Designing a minibinder against a Lamprocystis PqqD family chaperone

This site asks a binder to cover nonpolar side chains on a set of strands and neighbouring helices while accommodating the charged and hydrogen-bonding groups among them. The target is the HPr-rel-A system PqqD family peptide chaperone from Lamprocystis, possibly a single domain of it.

Target sequence: MKGTTPGGDRYLSPADTRVVATWGAESSVYCRRTGDTHLLSILPAELLAMLPPEPTDLETITTRMARSCAQPVTPEWTARIRSMLDELVRLELVDRLPE

Starting design, a 94-residue minibinder: MEFTPAQKNVLNAAKAHKELEESEDDLAKVVKSNAIFTDDVDDDLILEVLNLYKEMFERVIEDPDRPDEEILEEIIEEHPELFEKLDEIQRRRQ

In silico complex, binder last:
């Protein structure tokens, strides 16, 4: 029996792990877990700001970002959002919870 | 060119910001904070430093003919309490 995968991982942005200064389109983000300071361009900065502290699935994140950016939800858009989420997880600014 | 670690971070942040503005990359350059931010530093102080990075960059793009180090010296003079506090945090680590 092939179970339905619930859409894969869920993502969250724990607010207490970072300090963010936002400048119009860009953000400077200090990560308490790593001690690194990151300068984020507009799209990943908006993604980080949109992501709530409760776990959220990729489809929901992708749809919300598409509306915020006035973009259609396409396979290319979804791949772009996934790539940014994976990088933010690597930077420890976003947590990924496997289902 | 004998800047403290906190002062060097301001310079490095401006350089990273220039690289981001020149890039079509969706993701940022890393400006690594050194040991000046310990676990006990509150969010307000960290935010002040992040906003100082913005102030430095804004001046750099407004006056591209000035050396970044000269602009940094002005910022240091304008924020003496902030840099004194950062120096104090660094001394406590030693």
């Amino acid at each position: 029996m092939k179970g339905t995968t619930p859409g894969g991982d869920r993502y969250l942005s724990p607010a207490d792990t970072r300090v963010v200064a936002t400048w119009g389109a860009e953000s400077s983000v200090y990560c308490r877990r790593t001690g690194d300071t990151h300068l984020l361009s507009i799209l990943p900065a908006e993604l980080l700001a949109m992501l709530p502290p409760e776990p959220t699935d990729l489809e929901t994140i992708t749809t919300r970002m598409a509306r915020s950016c006035a973009q259609p939800v396409t396979p290319e858009w979804t791949a772009r959002i996934r790539s940014m989420l994976d990088e933010l997880v690597r930077l420890e600014l976003v947590d990924r919870l496997p289902e | 060119m004998e800047f403290t670690p906190a002062q060097k971070n301001v310079l490095n942040a401006a350089k990273a910001h220039k690289e981001l503005e020149e890039s079509e990359d969706d993701l940022a350059k890393v400006v690594k904070s050194n040991a000046i931010f310990t676990d006990d530093v509150d969010d307000d102080l960290i935010l002040e430093v992040l906003n100082l990075y913005k102030e430095m960059f804004e001046r750099v793009i407004e006056d591209p003919d000035r050396p970044d180090e000269e602009i940094l010296e002005e910022i240091i003079e304008e924020h003496p309490e902030l840099f004194e506090k950062l120096d104090e945090i660094q001394r406590r680590r030693q």

The binder meets the target through two helices and the short strand and loops between them. Each trial alters the parent sequence, meaning the best design so far, and is compared with it. All structures and effects described here come from computational prediction, and none is measured.

Trial 1. I46A+L50S shrinks two side chains on the binder's second helix. I46 rests on target V19 and Y30, while L50 lies across target V19, V20, A21, S28 and Y30. The modelled interface deteriorates sharply, and the changes are dropped. The binder can no longer be placed reliably, which suggests that one or both residues provide a hydrophobic anchor.

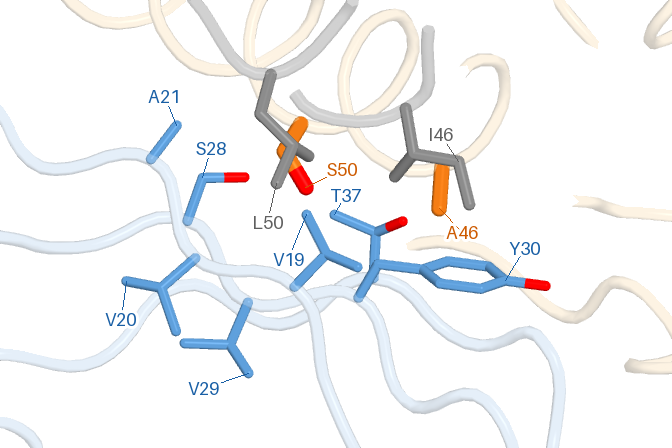
I46A+L50S near target V19, V20, A21, S28 and Y30, with old side chains gray, new ones orange and target residues blue. These views use one predicted model apiece and draw its polar contacts as dashes; only those that persist from model to model count as bonds in the text.

Trial 2. T38L replaces a binder loop threonine that only grazes target R32. Predicted binding is essentially unchanged, so the parent sequence stays. The leucine lies against target Y30 and hydrogen-bonds to it through the backbone, but these added contacts bring no evident benefit.

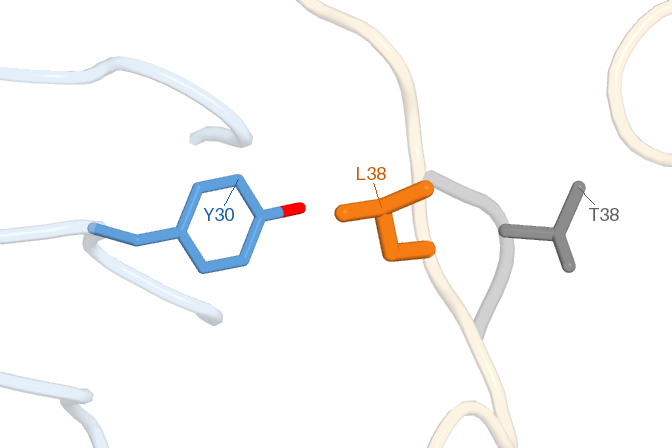
T38L beside target Y30.

Trial 3. H17Y+L27R+K54F alters both binder helices and the strand. H17 touches target W23 and L39 and hydrogen-bonds to target E26, L27 brushes target S41, P44 and E87, and K54 leans on target W23. The design is expected to be a stronger binder and becomes the parent sequence. Y17 touches target L39 and hydrogen-bonds to target S28, R27 makes little contact, and F54 spreads over target A21, T22, W23, S27, S28 and L39. Binder F57 and E58 also reach target W23. Aromatic coverage of the strands plausibly helps, though no change is isolated.

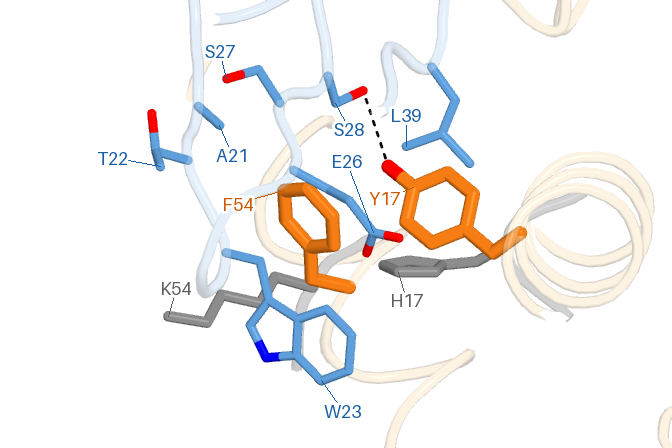
K54F and H17Y among target A21, T22, W23, E26, S28 and L39.

Trial 4. V31E+I36Q makes two binder loop positions polar. V31 touches target T37 and pairs with its backbone, whereas I36 has no lasting partner. The modelled interface is about as good as before, and neither change is kept. E31 preserves the backbone hydrogen bond, which may matter more than the valine's packing.

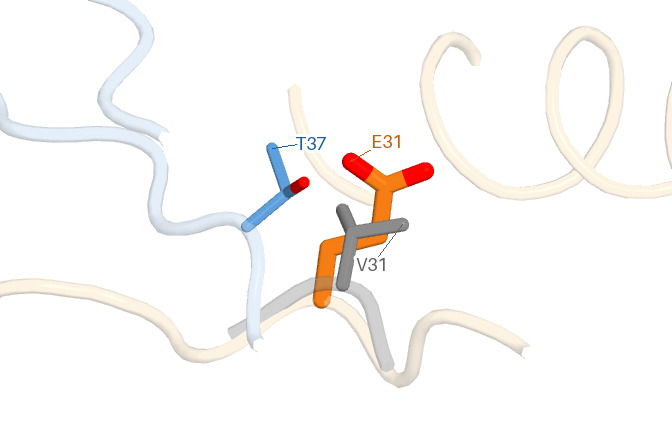
V31E next to target T37.

Trial 5. K32R+F37H changes binder loop residues that form a salt bridge with target D36 and rest on target Y30, respectively. The pair is predicted to impair binding and is discarded. The arginine retains the salt bridge, but H37 leaves the target, and binder V41 loses its backbone hydrogen bond to target R32. A smaller, more polar ring may hold the loop less well, although the arginine could contribute too.

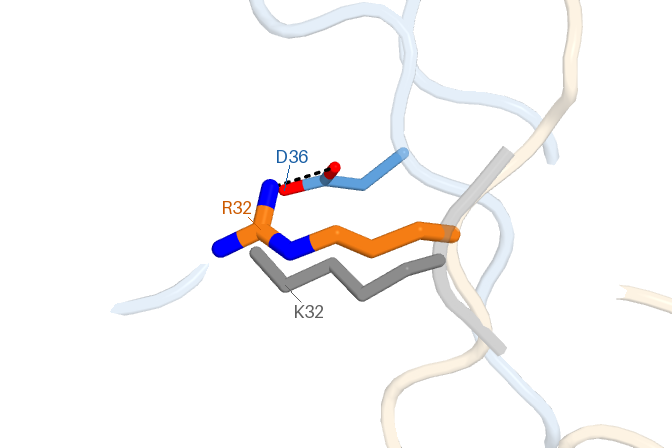
K32R with target D36.

Trial 6. V31E+A35K adds charges to the binder loop, where V31 contacts target T37 and A35 has no stable contact. The modelled interface improves, and both changes carry forward. E31 keeps the backbone pairing, while K35 forms a salt bridge with target D36 and a hydrogen bond to the backbone of target T34. These new polar links are a plausible explanation, since V31E brings no gain alongside I36Q, but neither change is tested alone.

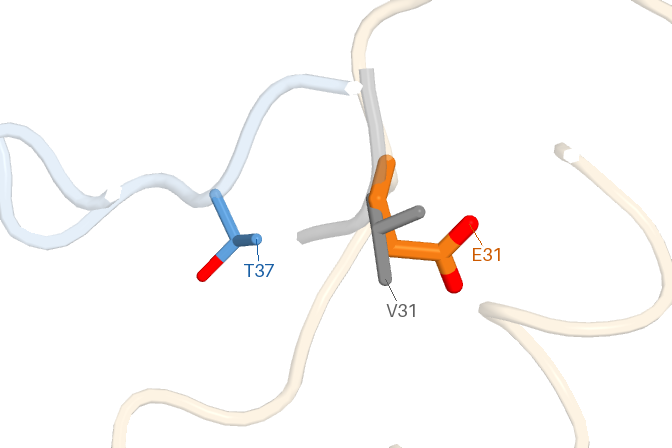
V31E alongside target T37.

Trial 7. R27F replaces an arginine on the binder strand that only skims target S41. This change is predicted to improve binding and enters the parent sequence. F27 settles among target L40, P44, M84, E87, L88 and L91. The ring probably fills a largely nonpolar pocket between strand and helices, which neither arginine nor the original leucine engages well.

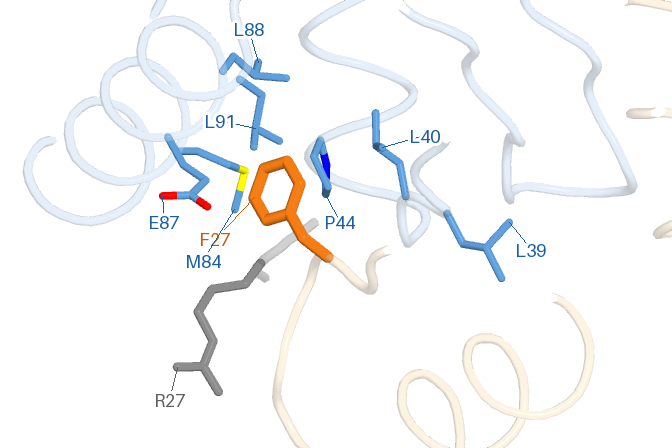
R27F amid target L40, P44, M84, E87, L88 and L91.

Trial 8. A28D+S33I+F54L spans the binder's strand, loop and second helix. A28 pairs with the backbone of target L39, S33 hydrogen-bonds to that of target T37, and F54 covers target A21, T22, W23 and S28. A much weaker binder is expected, so the parent sequence stands. The binder shifts, with D28 trading its backbone pairing for a salt bridge to target R80, I33 touching target T37 and L39, and L54 losing target S28. The new contacts apparently cannot make up for the disturbed arrangement.

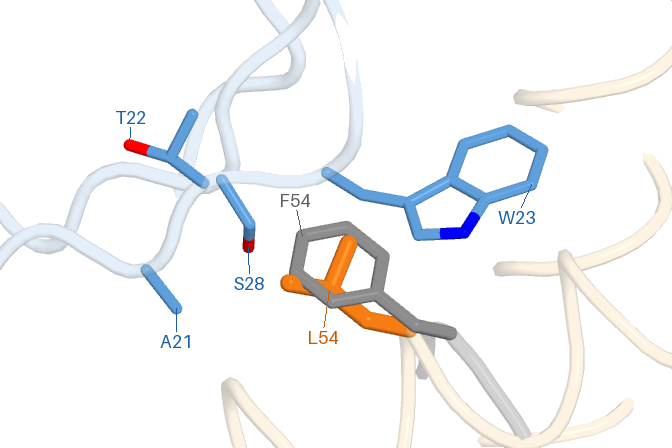
F54L facing target A21, T22, W23 and S28.

Trial 9. D26E+F57Y+E58D makes three conservative changes. Binder D26, in the loop before the strand, hydrogen-bonds to target S41, touches target P44 and M84, and pairs with target R80. On the second helix, F57 rests on target W23 and L39, and E58 hydrogen-bonds to that tryptophan. The modelled interface deteriorates, and the set is dropped. The new glutamate keeps most contacts, but Y57 disengages, D58 lacks the hydrogen bond, and binder Y17 and I61 leave target W23. Poorer enclosure of the tryptophan may explain the loss.

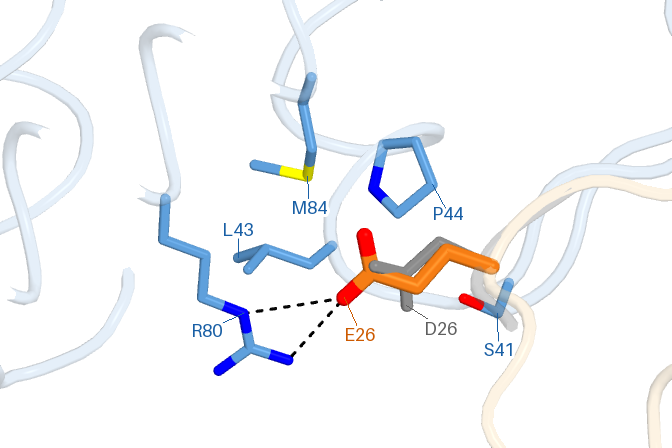
D26E near target S41, P44, R80 and M84.

Trial 10. A28D alone changes the binder strand alanine whose backbone pairs with target L39. It is predicted to impair binding severely and is not kept. D28 holds no steady contact, and binder F57 also loses target L39. A larger, charged side chain seems incompatible with close strand pairing here, and could by itself account for trial 8.

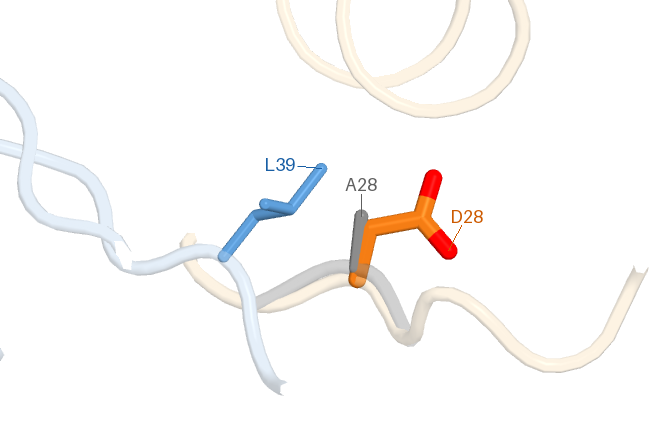
A28D beside target L39.

Trial 11. A16V+D26W+V30A alters the binder's first helix and the loops flanking its strand. A16 touches target L39, D26 bonds to target S41 and R80, and V30 contacts target T37 and L39, pairing with the threonine's backbone. The result is expected to be a far weaker binder and is set aside. W26 lies against target L43, P44, R80 and M84 but cannot form the salt bridge, while V16 and A30 make little or no contact. Lost charge pairing and a looser strand may both contribute.

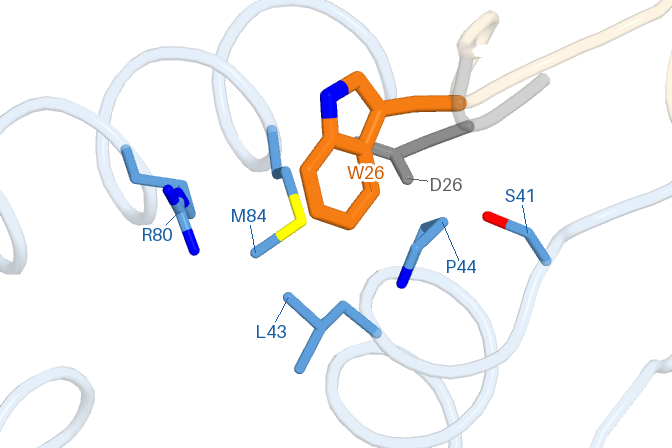
D26W among target S41, L43, P44, R80 and M84.

Trial 12. F54L alone replaces the binder ring covering target A21, T22, W23 and S28. The modelled interface deteriorates greatly, so phenylalanine stays. Leucine touches the same residues, and its partners therefore do not explain the result. A broad, flat ring may seat the helix better, an idea consistent with binder V41 and D43 losing contacts to target R32 and V19, respectively.

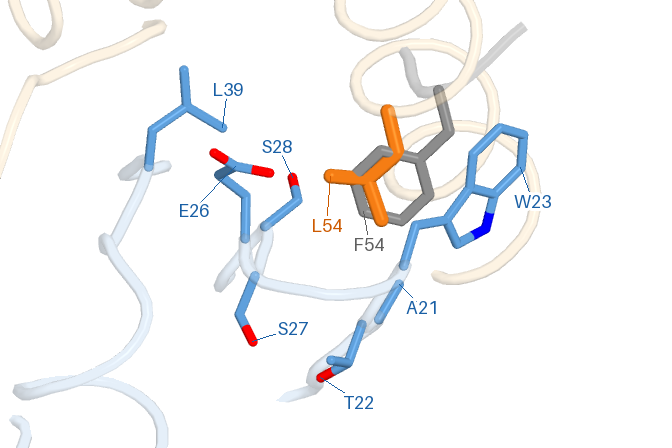
F54L with target A21, T22, W23, S28 and L39.

Trial 13. L20I+D26P+A28S changes the binder's first helix, loop and strand. L20 rests on target L39 and S41, D26 bonds to target S41 and R80, and A28 pairs with target L39. Predicted binding falls steeply, and the parent sequence is retained. In a shifted pose, I20 touches only target L39, and the new serine bonds to target S41 and R80. Proline, lacking an amide hydrogen, loses the backbone pairing with target S41, and binder F27 slips off target L40 and P44. Displacement of the strand is a likely cause.

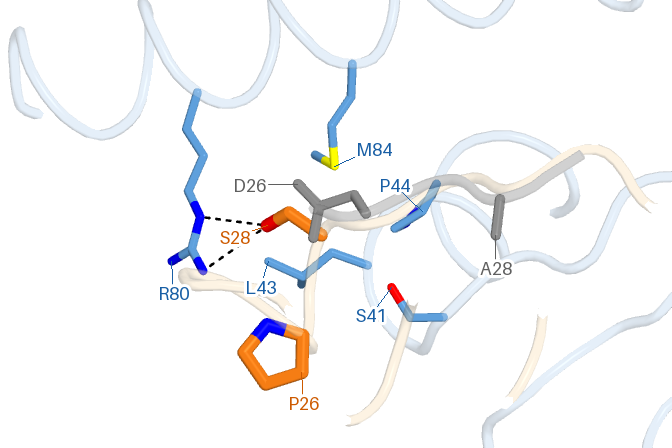
D26P and A28S near target S41, P44, R80 and M84, with the old binder laid onto the new pose.

Trial 14. E21V+L47Y+E58D involves both binder helices. E21 sits near the like charge of target E26, L47 touches target V19 and A21, and E58 hydrogen-bonds to target W23. Together the changes are predicted to impair binding heavily, and none is kept. V21 makes no lasting contact, D58 keeps the hydrogen bond, and Y47 retains only target V19. Nearby binder V41, D43 and L50 lose contacts too, so the bulky tyrosine may unseat this end of the helix, outweighing any relief of repulsion.

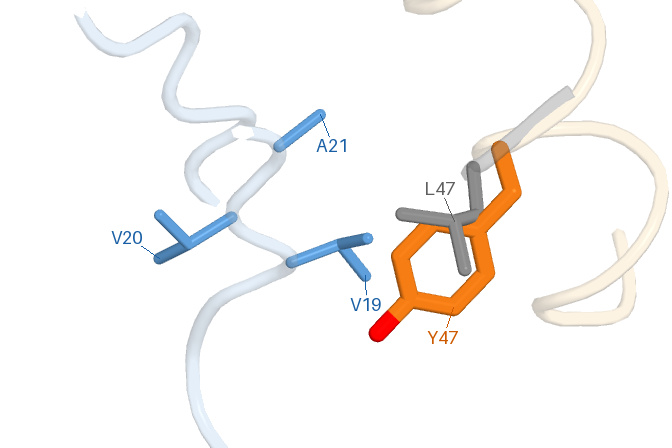
L47Y by target V19, V20 and A21.

Trial 15. F37Q puts an amide in place of the binder loop ring resting on target Y30. The variant is expected to be a weaker binder and is dropped. Q37 finds no stable partner, and binder V41 loses its hydrogen bond to target R32. Histidine shows the same pattern in trial 5, suggesting that phenylalanine pins this loop to the target.

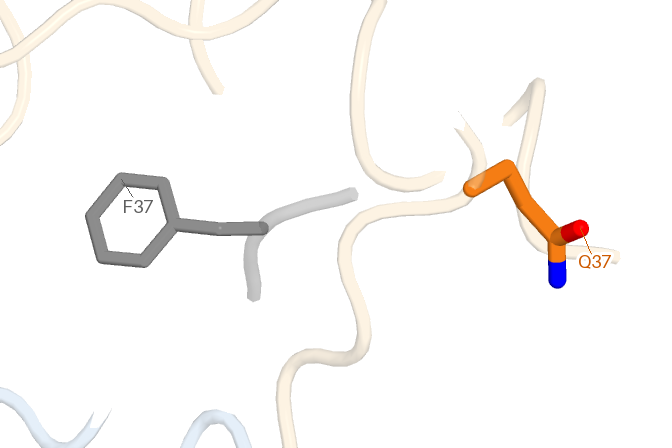
F37Q with the old binder laid onto the new pose and no target residue close enough to draw.

Trial 16. V30I enlarges the binder loop residue that pairs with the backbone of target T37 and touches target T37 and L39. The modelled interface holds level, leaving the parent sequence in place. I30 makes the same contacts, so either branched nonpolar side chain appears adequate.

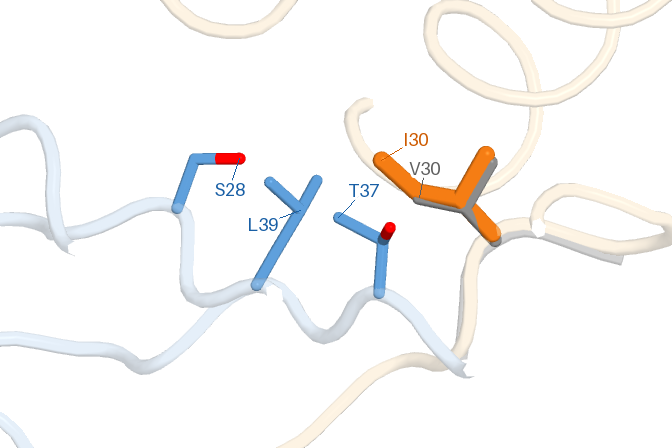
V30I near target S28, T37 and L39.

Trial 17. L20T+F37Y+I46V changes three nonpolar binder residues. L20 contacts target L39 and S41, F37 contacts target Y30, and I46 contacts target V19 and Y30. The modelled interface deteriorates sharply, and the set is discarded. V46 keeps its partners, but T20 scarcely reaches target L39 and Y37 loses steady contact. Reduced hydrophobic coverage is a plausible cause, though the individual effects cannot be separated.

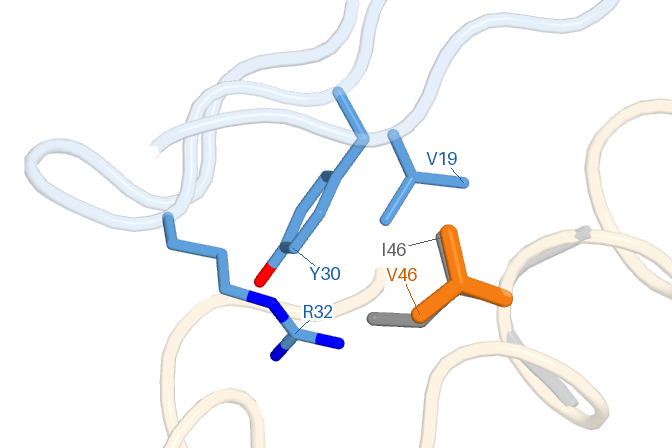
I46V beside target V19, Y30 and R32.

The best design overall comes from trial 7. It carries H17Y+L27F+V31E+A35K+K54F relative to the start, has a confidently modelled interface, and is expected to be a much stronger binder.

Final sequence: MEFTPAQKNVLNAAKAYKELEESEDDFAKVEKSNKIFTDDVDDDLILEVLNLYFEMFERVIEDPDRPDEEILEEIIEEHPELFEKLDEIQRRRQ

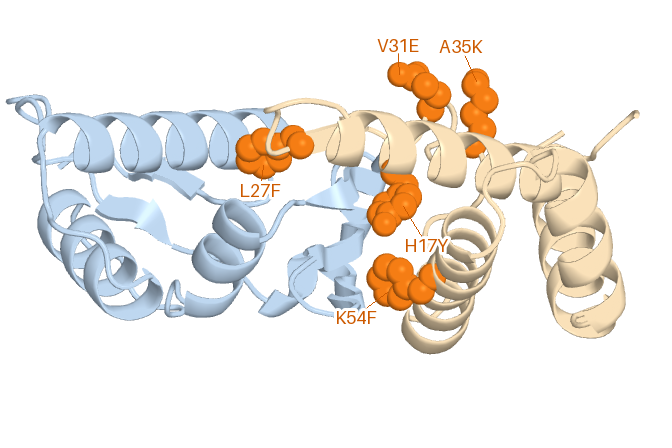
The final complex, with the target pale blue, the binder pale orange and side chains that differ from the start as orange spheres.

The predictions favor phenylalanine at binder position 27, in the pocket around target L40, M84 and L88; at 54, over target A21 to W23; and at 37, against target Y30. Single changes support all three. They also favor alanine at binder position 28, within a stretch whose backbone pairs with target T37, L39 and S41. Valine and isoleucine serve about equally at binder position 30.

Evidence from combined changes is less specific. It supports aliphatic residues at binder positions 46, 47 and 50 around target V19, leucine at 20 against target L39, and binder F57 and E58 around target W23. Complementary charges appear useful, with binder D26 facing target R80 and binder K35 facing target D36.

The predictions argue against aspartate at binder position 28, leucine at 54, polar replacements at 37, and stripping back the hydrophobic face of the second helix. Above all, they favor keeping the backbone pairing and aromatic packing intact over gaining new contacts in a shifted pose.